# Mutating a minibinder against a polymerase beta nucleotidyltransferase domain

The target is a polymerase beta nucleotidyltransferase domain-containing protein from candidate phyla bacteria. Its site consists mainly of loops, one polar and another carrying proline and aromatic residues, with helices alongside. The binder is a helical miniprotein of 83 residues.

Target sequence: MFSMLDRYIPQIKEVIKDFDPSLRNRYFIFGSSISKERFNDIDIGVIGANASGIRVSDLKEKIEDTTIPYFFDIIDFDSAEKSFTDYVFNNKVLWMN

Starting binder: MEELRELFEEVEKYLRRVRDGEDTVENLVEIVIKLRKFNRKMEEVGSEEANEMQEELIDGYDELVDEGRFPKEVLRKVRERLQ

Modelled complex:
């Protein structure tokens, strides 16, 4: 079973590379977009933003300035609650790098 | 659901307009916005009909994208309208 997400993974990776050319941060897709055939928003997690000084809102703006036909949520995992991040990593994630 | 079907018909309308040569900035902006809204609603609907609608819209949309029909001006206006 292939998801609609698979159609857009190359573009998402390209935006991330343009946004963070040295790939100092770790990026991954999580949530319903990788676990369900049907999903609403694409959730992207970012690890390392505090140390790198990167603002996740800037990535959101850049990725939504594309032809990808989904809305995105970009989540800063450095500042998220541990119970939430534990829950996410106890489930499937799709690493972009 | 009735809302999903309405969004389907709206996206299909604008896709047809662009294919018929009405490829104005406004029509292209409507496609992006309404397709994103359609996709956002997909999780609420669990039917084969919804899947078939989504595939049809995405295939038609991706053809236009591959033809280069969405320049940066269109995408900027999409973001402005969603703010």
């Amino acid at each position: 079973m292939f998801s609609m997400l698979d159609r857009y993974i190359p573009q998402i990776k390209e935006v991330i590379k343009d946004f963070d050319p040295s790939l100092r941060n770790r990026y991954f897709i999580f949530g319903s977009s990788i676990s369900k055939e049907r999903f609403n928003d694409i959730d992207i997690g970012v690890i390392g933003a505090n140390a790198s000084g990167i603002r996740v809102s800037d990535l959101k703006e850049k990725i939504e300035d594309t032809t990808i036909p989904y809305f995105f949520d970009i989540i800063d995992f450095d500042s998220a609650e541990k119970s939430f991040t534990d829950y996410v990593f106890n489930n499937k994630v799709l690493w972009m790098n | 659901m009735e809302e999903l079907r309405e969004l389907f018909e709206e996206v299909e309308k604008y896709l047809r307009r662009v294919r018929d040569g009405e490829d104005t900035v406004e029509n292209l902006v409507e496609i992006v916005i309404k397709l994103r809204k359609f996709n956002r609603k997909m999780e609420e609907v669990g039917s084969e009909e919804a899947n078939e609608m989504q595939e049809e819209l995405i295939d038609g949309y991706d053809e236009l994208v591959d033809e280069g029909r969405f320049p940066k001006e269109v995408l900027r206006k999409v973001r402005e309208r969603l703010q």

All structures and outcomes here are computed predictions, untested by experiment.

At the start, binder helix 2 lies across target Pro69, Tyr70 and Phe71 and reaches the target's Lys36–Asp41 loop. Binder Arg36 hydrogen-bonds to the backbone of target Glu64, Thr66 and Ile68. Helix 3 meets target Met4, Arg7 and Thr67, while helix 4 contacts target Asp65–Thr67 and Phe71.

Each trial mutates the template, meaning the best design so far, and is compared with it.

## Trial 1: p.Arg40Gln/p.Met42Pro

The double mutant is level with the template by the score. In helix 2, Gln40 replaces arginine's salt bridge to target Asp41 with a hydrogen bond and still packs on target Phe71. Pro42 gives up methionine's contact with target Arg38 and only grazes target Asn40. The lost contacts appear dispensable in this combination, and the template stays.

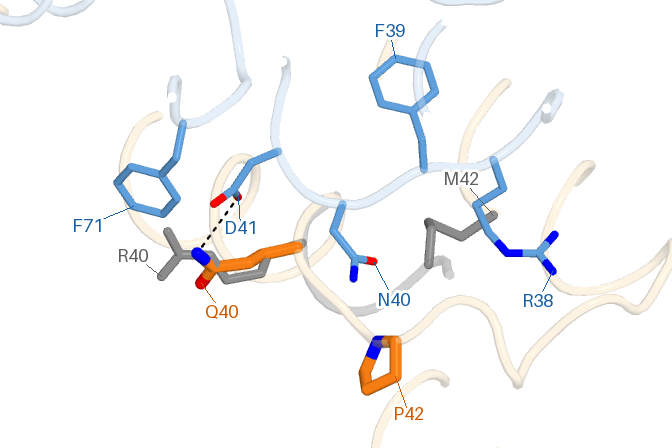
p.Arg40Gln/p.Met42Pro, with old side chains gray, new ones orange, and target Arg38, Phe39, Asn40, Asp41 and Phe71 blue. Here and below, any dashes link polar atoms that lie close in one sampled model; a bond that most other predictions lack is treated as absent in the text.

## Trial 2: p.Asn39Asp/p.Asp59Trp

The calculation strongly disfavors this pair. In the template, binder Asn39 hydrogen-bonds to the backbone of target Pro69 and packs on target Tyr70, while binder Asp59 forms a salt bridge with target Arg7. The mutant has no reliable placement on the target. Aspartate cannot donate a hydrogen bond to a carbonyl, and tryptophan cannot form a salt bridge, so either mutation could be responsible.

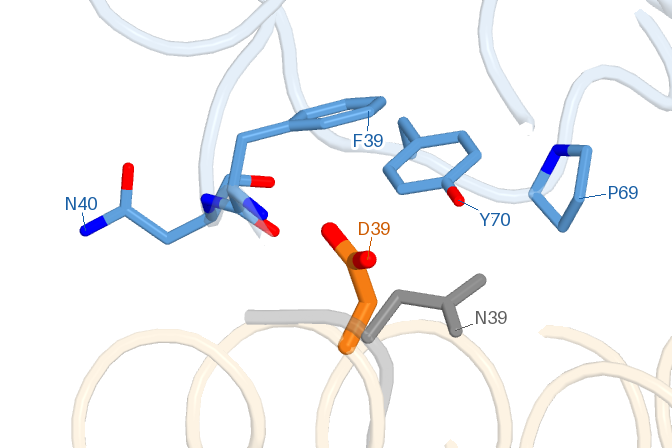
p.Asn39Asp, overlaid on the template's pose, with target Phe39, Asn40, Pro69 and Tyr70.

## Trial 3: p.Arg76Lys

By the score, p.Arg76Lys makes no appreciable difference. Arg76, in helix 4, only brushes target Asp65, and lysine makes no lasting contact. A charge-preserving swap at the rim probably has little to disturb. The template is unchanged.

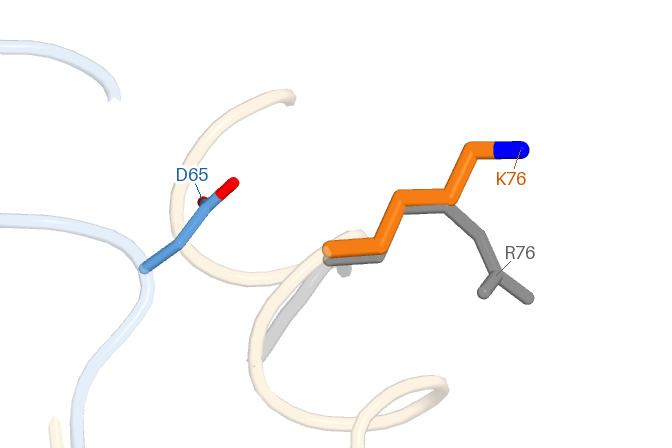
p.Arg76Lys beside target Asp65.

## Trial 4: p.Lys37Phe

This mutant is superior by the score and becomes the template. Both side chains pack on target Phe71 from helix 2. Lysine offers a flexible chain with a charged tip, whereas phenylalanine offers a rigid nonpolar face, plausibly a better match for an aromatic ring. The improvement comes even though binder Arg79 stops packing on target Glu61.

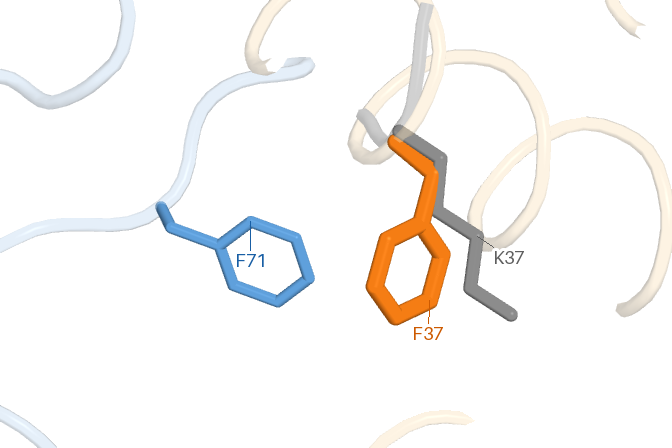
p.Lys37Phe beside target Phe71.

## Trial 5: p.Gln54Lys/p.Arg79Met

The pair is inferior by the score. In helix 3, Lys54 keeps glutamine's packing on target Met4 and hydrogen bond to target Tyr70. In helix 4, Met79 trades a salt bridge with target Asp65 for packing on target Glu61, Glu64 and Asp65, an acidic patch that should suit arginine better. Binder Val45 and Asn51 also lose hydrogen bonds to target Arg38. The two mutations' effects cannot be separated.

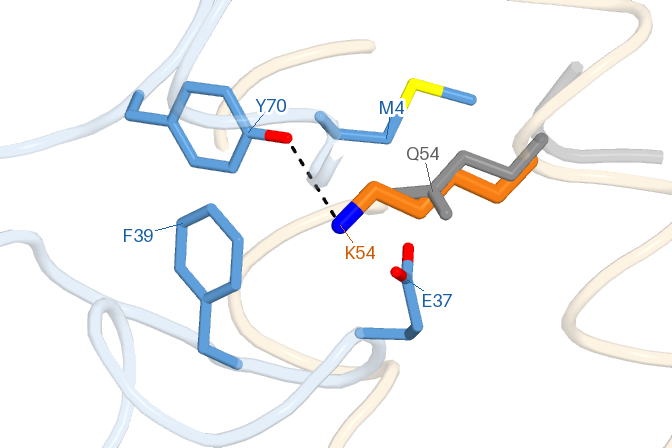
p.Gln54Lys with target Met4, Glu37, Phe39 and Tyr70.

## Trial 6: p.Val32Leu/p.Glu44Asp

The calculation favors these helix 2 mutations, and both are carried forward. Neither original residue holds a steady contact. The longer Leu32 reaches target Pro69, while Asp44 lightly touches target Asn40. Elsewhere, binder Ile58 leaves Pro69 and binder Asn51 gains a hydrogen bond to target Glu37. Leucine against the proline ring is an appealing explanation, but this trial does not isolate it.

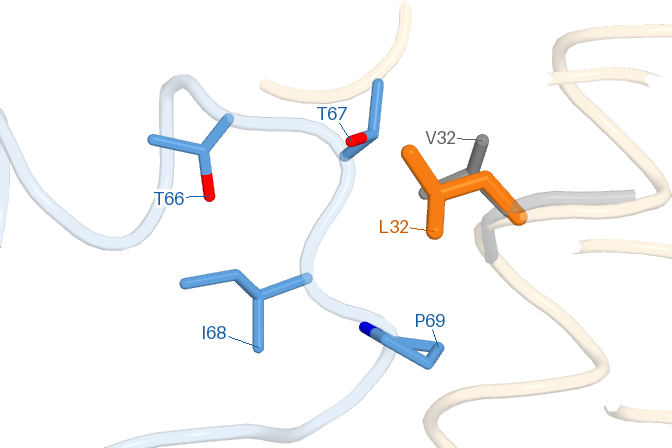
p.Val32Leu with target Thr66, Thr67, Ile68 and Pro69.

## Trial 7: p.Lys41Ala

Alanine at this position is disfavored by the calculation. Lys41, in helix 2, has only a glancing contact with target Asn40, and Ala41 has no persistent partner. So small a change in contacts does not explain the result. Lysine's charge may matter within the binder or at longer range.

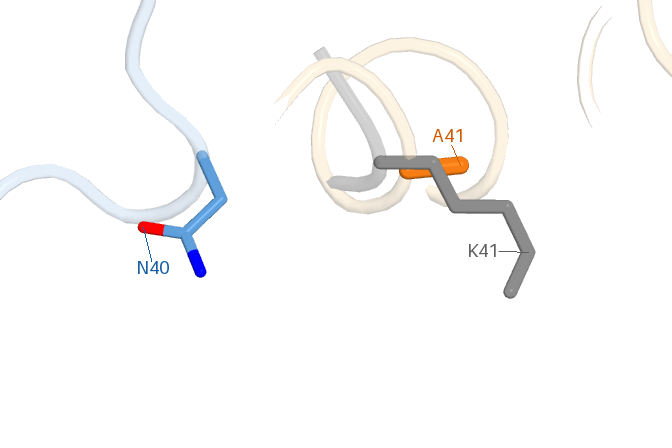
p.Lys41Ala beside target Asn40.

## Trial 8: p.Leu32Lys

By the score, the lysine mutant is far inferior. Lys32 abandons leucine's packing on target Pro69 and hydrogen-bonds to the backbone of target Glu64 and Thr66. Binder Arg36 loses its bonds to those same backbone positions and to target Ile68, forming a salt bridge with Glu64 instead. The new cation seems to compete with Arg36 for carbonyl oxygens, and the added polar contacts do not compensate.

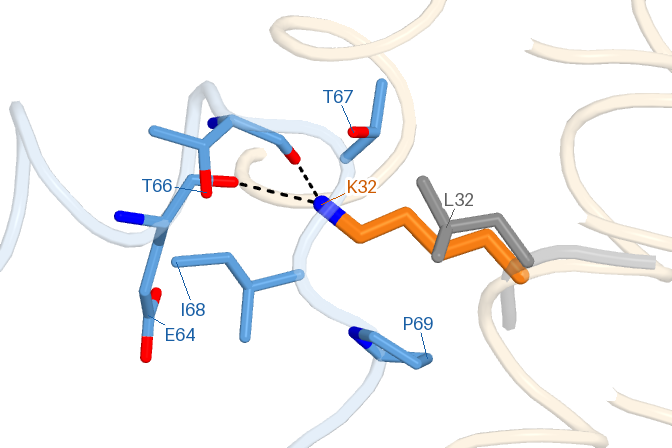
p.Leu32Lys with target Glu64, Thr66, Thr67, Ile68 and Pro69.

## Trial 9: p.Leu35Met/p.Arg40Phe

The calculation neither favors nor disfavors this pair, so the template stands. Met35 packs on target Pro69 as leucine does. Phe40 loses the salt bridge to target Asp41 but packs on it and on target Asn40 and Phe71, keeping the backbone hydrogen bond to Asn40. Again, the charge at binder position 40 looks optional.

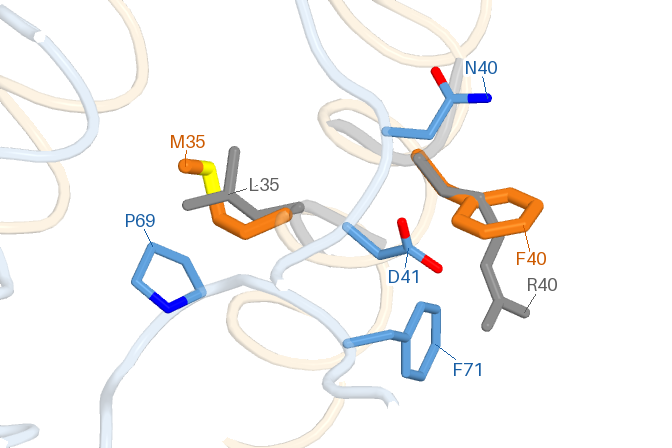
p.Leu35Met/p.Arg40Phe with target Asn40, Asp41, Pro69 and Phe71.

## Trial 10: p.Gln54Asn

The shorter amide is inferior by the score. Binder Gln54 packs on target Met4 and hydrogen-bonds to target Tyr70. Asn54 does neither and bonds to target Arg38 instead, while binder Asn51 loses its bond to target Glu37. One methylene less probably leaves the side chain short of its partners. Length may not be the only requirement, since the longer lysine also appears in a disfavored design.

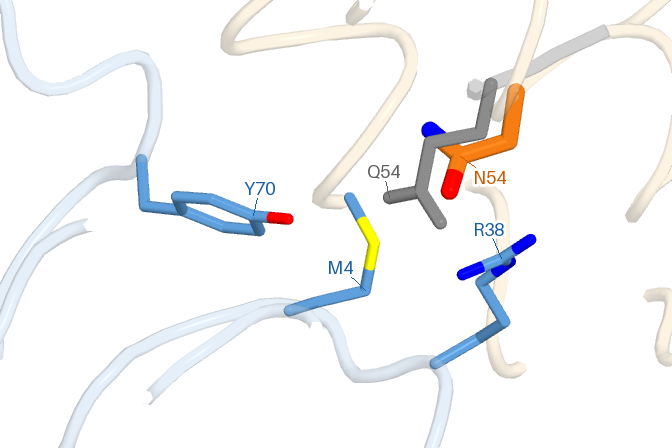
p.Gln54Asn with target Met4, Arg38 and Tyr70.

## Trial 11: p.Glu43Gly

Glycine is favored by the calculation, giving a new template. Near the end of helix 2, Glu43 forms a salt bridge with target Lys36, hydrogen-bonds to target Ser32 and packs on target Phe39 and Asn40. Gly43 instead uses its backbone to hydrogen-bond to Lys36 and to the main chain of Phe39.

Elsewhere, binder Asp44 gains a hydrogen bond to target Asn40, binder Gln54 one to target Arg38, and binder Glu55 a salt bridge to target Arg7. Removing the side chain may let the target loop settle closer, outweighing the lost contacts and glycine's poor helix propensity.

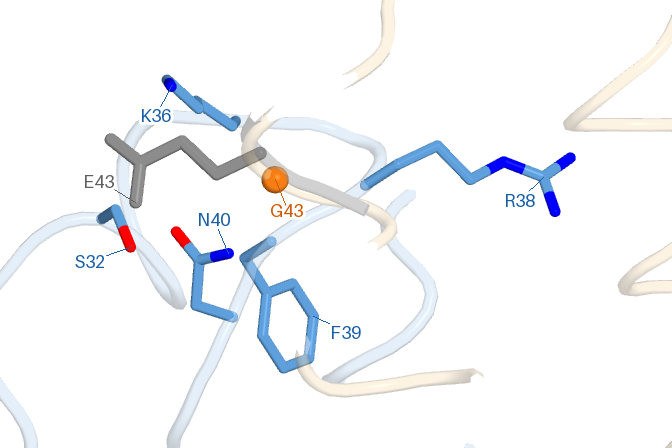
p.Glu43Gly with target Ser32, Lys36, Arg38, Phe39 and Asn40.

## Trial 12: p.Met42Trp/p.Glu55Gln

This combination is inferior to the template by the score. Trp42 keeps methionine's packing on target Arg38 and adds a backbone hydrogen bond to it. In helix 3, neutral Gln55 forfeits glutamate's salt bridges to target Arg7 and Arg38. Binder Gly43 also loses its bond to target Lys36. Either the missing charge or the added bulk could account for the decline.

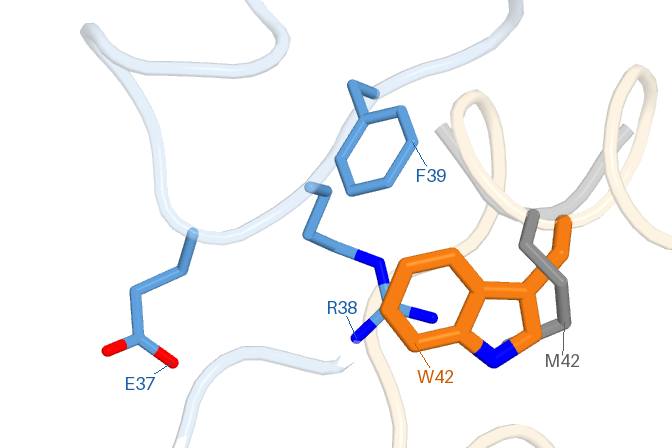
p.Met42Trp with target Glu37, Arg38 and Phe39.

## Trial 13: p.Arg40Ser

Serine is on a par with arginine by the score and is not adopted. Ser40 still packs on target Phe71 but loses the salt bridge to target Asp41 and the backbone bond to target Asn40. Binder Gly43 bonds to Asn40 in place of target Lys36. This single mutation is the clearest sign that the Asp41 salt bridge adds little to predicted binding.

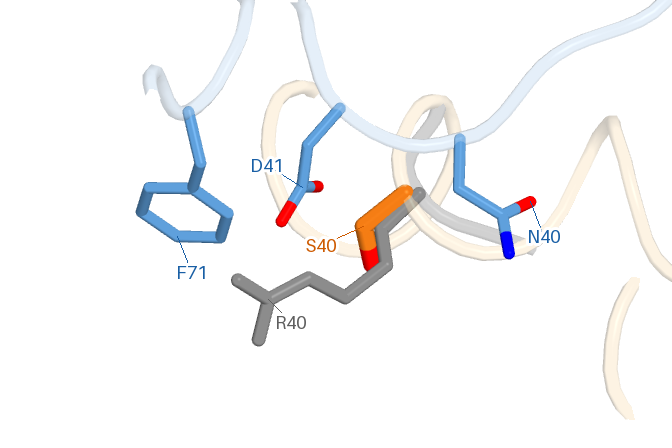
p.Arg40Ser with target Asn40, Asp41 and Phe71.

## Trial 14: p.Gln54Trp/p.Leu82Tyr

The calculation disfavors the two aromatic replacements together. Trp54 retains contact with target Met4 and Tyr70 but lacks glutamine's hydrogen bond to target Arg38. Tyr82, in helix 4, packs on target Phe71 as leucine does. The links from binder Gly43 to target Lys36 and from binder Glu55 to target Arg7 disappear. Extra bulk may unsettle the polar network, though neither mutation is tested alone.

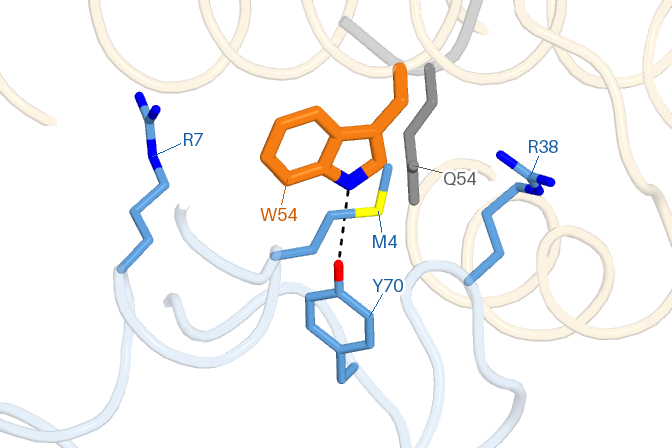
p.Gln54Trp with target Met4, Arg7, Arg38 and Tyr70.

## Trial 15: p.Lys41Pro

Proline here is heavily disfavored by the calculation. Only lysine's faint contact with target Asn40 is lost directly, but the binder shifts on the target. Binder Arg40, Met42 and Gly43 lose contacts with target Asn40, Arg38 and Lys36, respectively. Proline lacks the amide hydrogen a helix needs and may distort helix 2, adding to whatever removing lysine costs. The tolerated Pro42 of trial 1 suggests that the exact position matters.

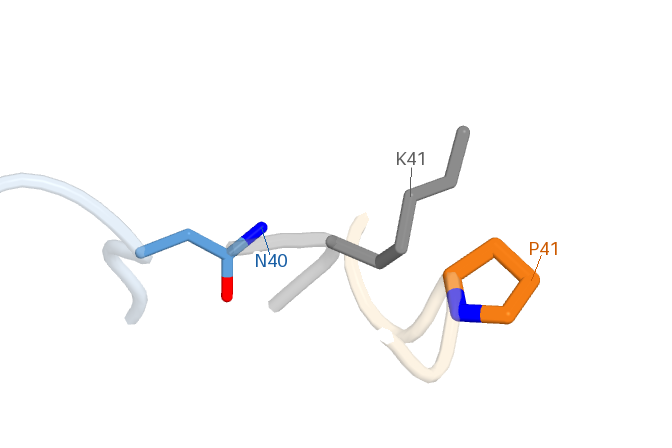
p.Lys41Pro beside target Asn40.

## Trial 16: p.Phe70Asp/p.Leu82Ser

The score places this pair far below the template. Binder Phe70, in a loop, only skims target Thr67, while binder Leu82 packs on target Phe71. Neither replacement maintains a target contact. Serine withdraws nonpolar cover from Phe71, and aspartate might also weaken the binder's own packing, but their shares of the loss are unknown.

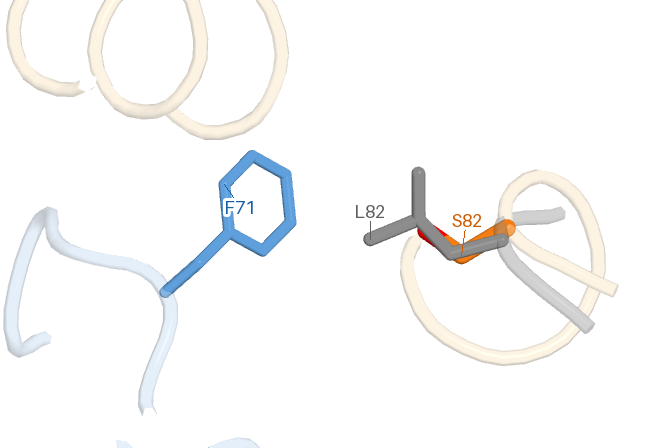
p.Leu82Ser beside target Phe71.

## The resulting design

The best design is the template from trial 11, p.Val32Leu/p.Lys37Phe/p.Glu43Gly/p.Glu44Asp. It is far superior to the starting binder by the score, and its interface is predicted with confidence.

Final binder: MEELRELFEEVEKYLRRVRDGEDTVENLVEILIKLRFFNRKMGDVGSEEANEMQEELIDGYDELVDEGRFPKEVLRKVRERLQ

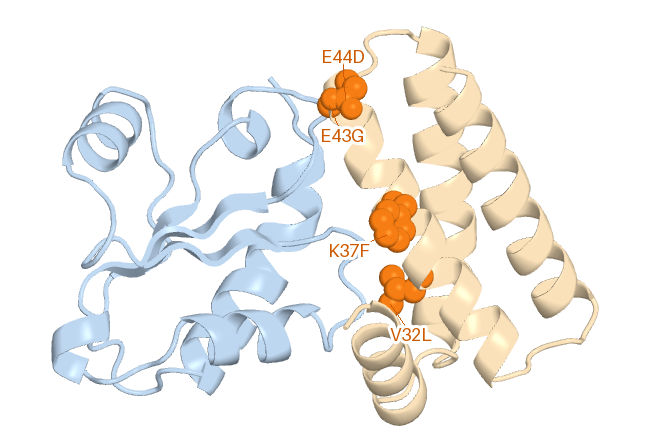
The final complex, with the target pale blue, the binder pale orange and side chains that differ from the start as orange spheres.

## What this target wants from a binder

The predictions favor nonpolar cover for the target's rings: binder Leu32 and Leu35 on Pro69, and binder Phe37 and Leu82 on Phe71. The neighboring target backbone takes hydrogen bonds from binder Arg36, Asn39 and Tyr61. Arg36 and Tyr61 are never mutated, so their importance is inferred from contacts.

At the target's Lys36–Asp41 loop, the predictions favor glycine at binder position 43, with binder Asp44 bonding to target Asn40. Binder Gln54 links target Met4, Arg38 and Tyr70, and every design replacing it is disfavored. Charge complementarity comes from binder Glu55 against target Arg7 and Arg38, and binder Arg79 against target Asp65, although both are tested only in pairs. Binder position 40 accepts varied side chains, and position 76 accepts lysine.

On this evidence, avoid lysine at binder position 32, alanine or especially proline at 41, and the pairs p.Asn39Asp/p.Asp59Trp and p.Phe70Asp/p.Leu82Ser. A salt bridge alone is a poor reason to keep a residue: Arg40's is dispensable, and the predictions improve when Glu43's gives way to backbone contact.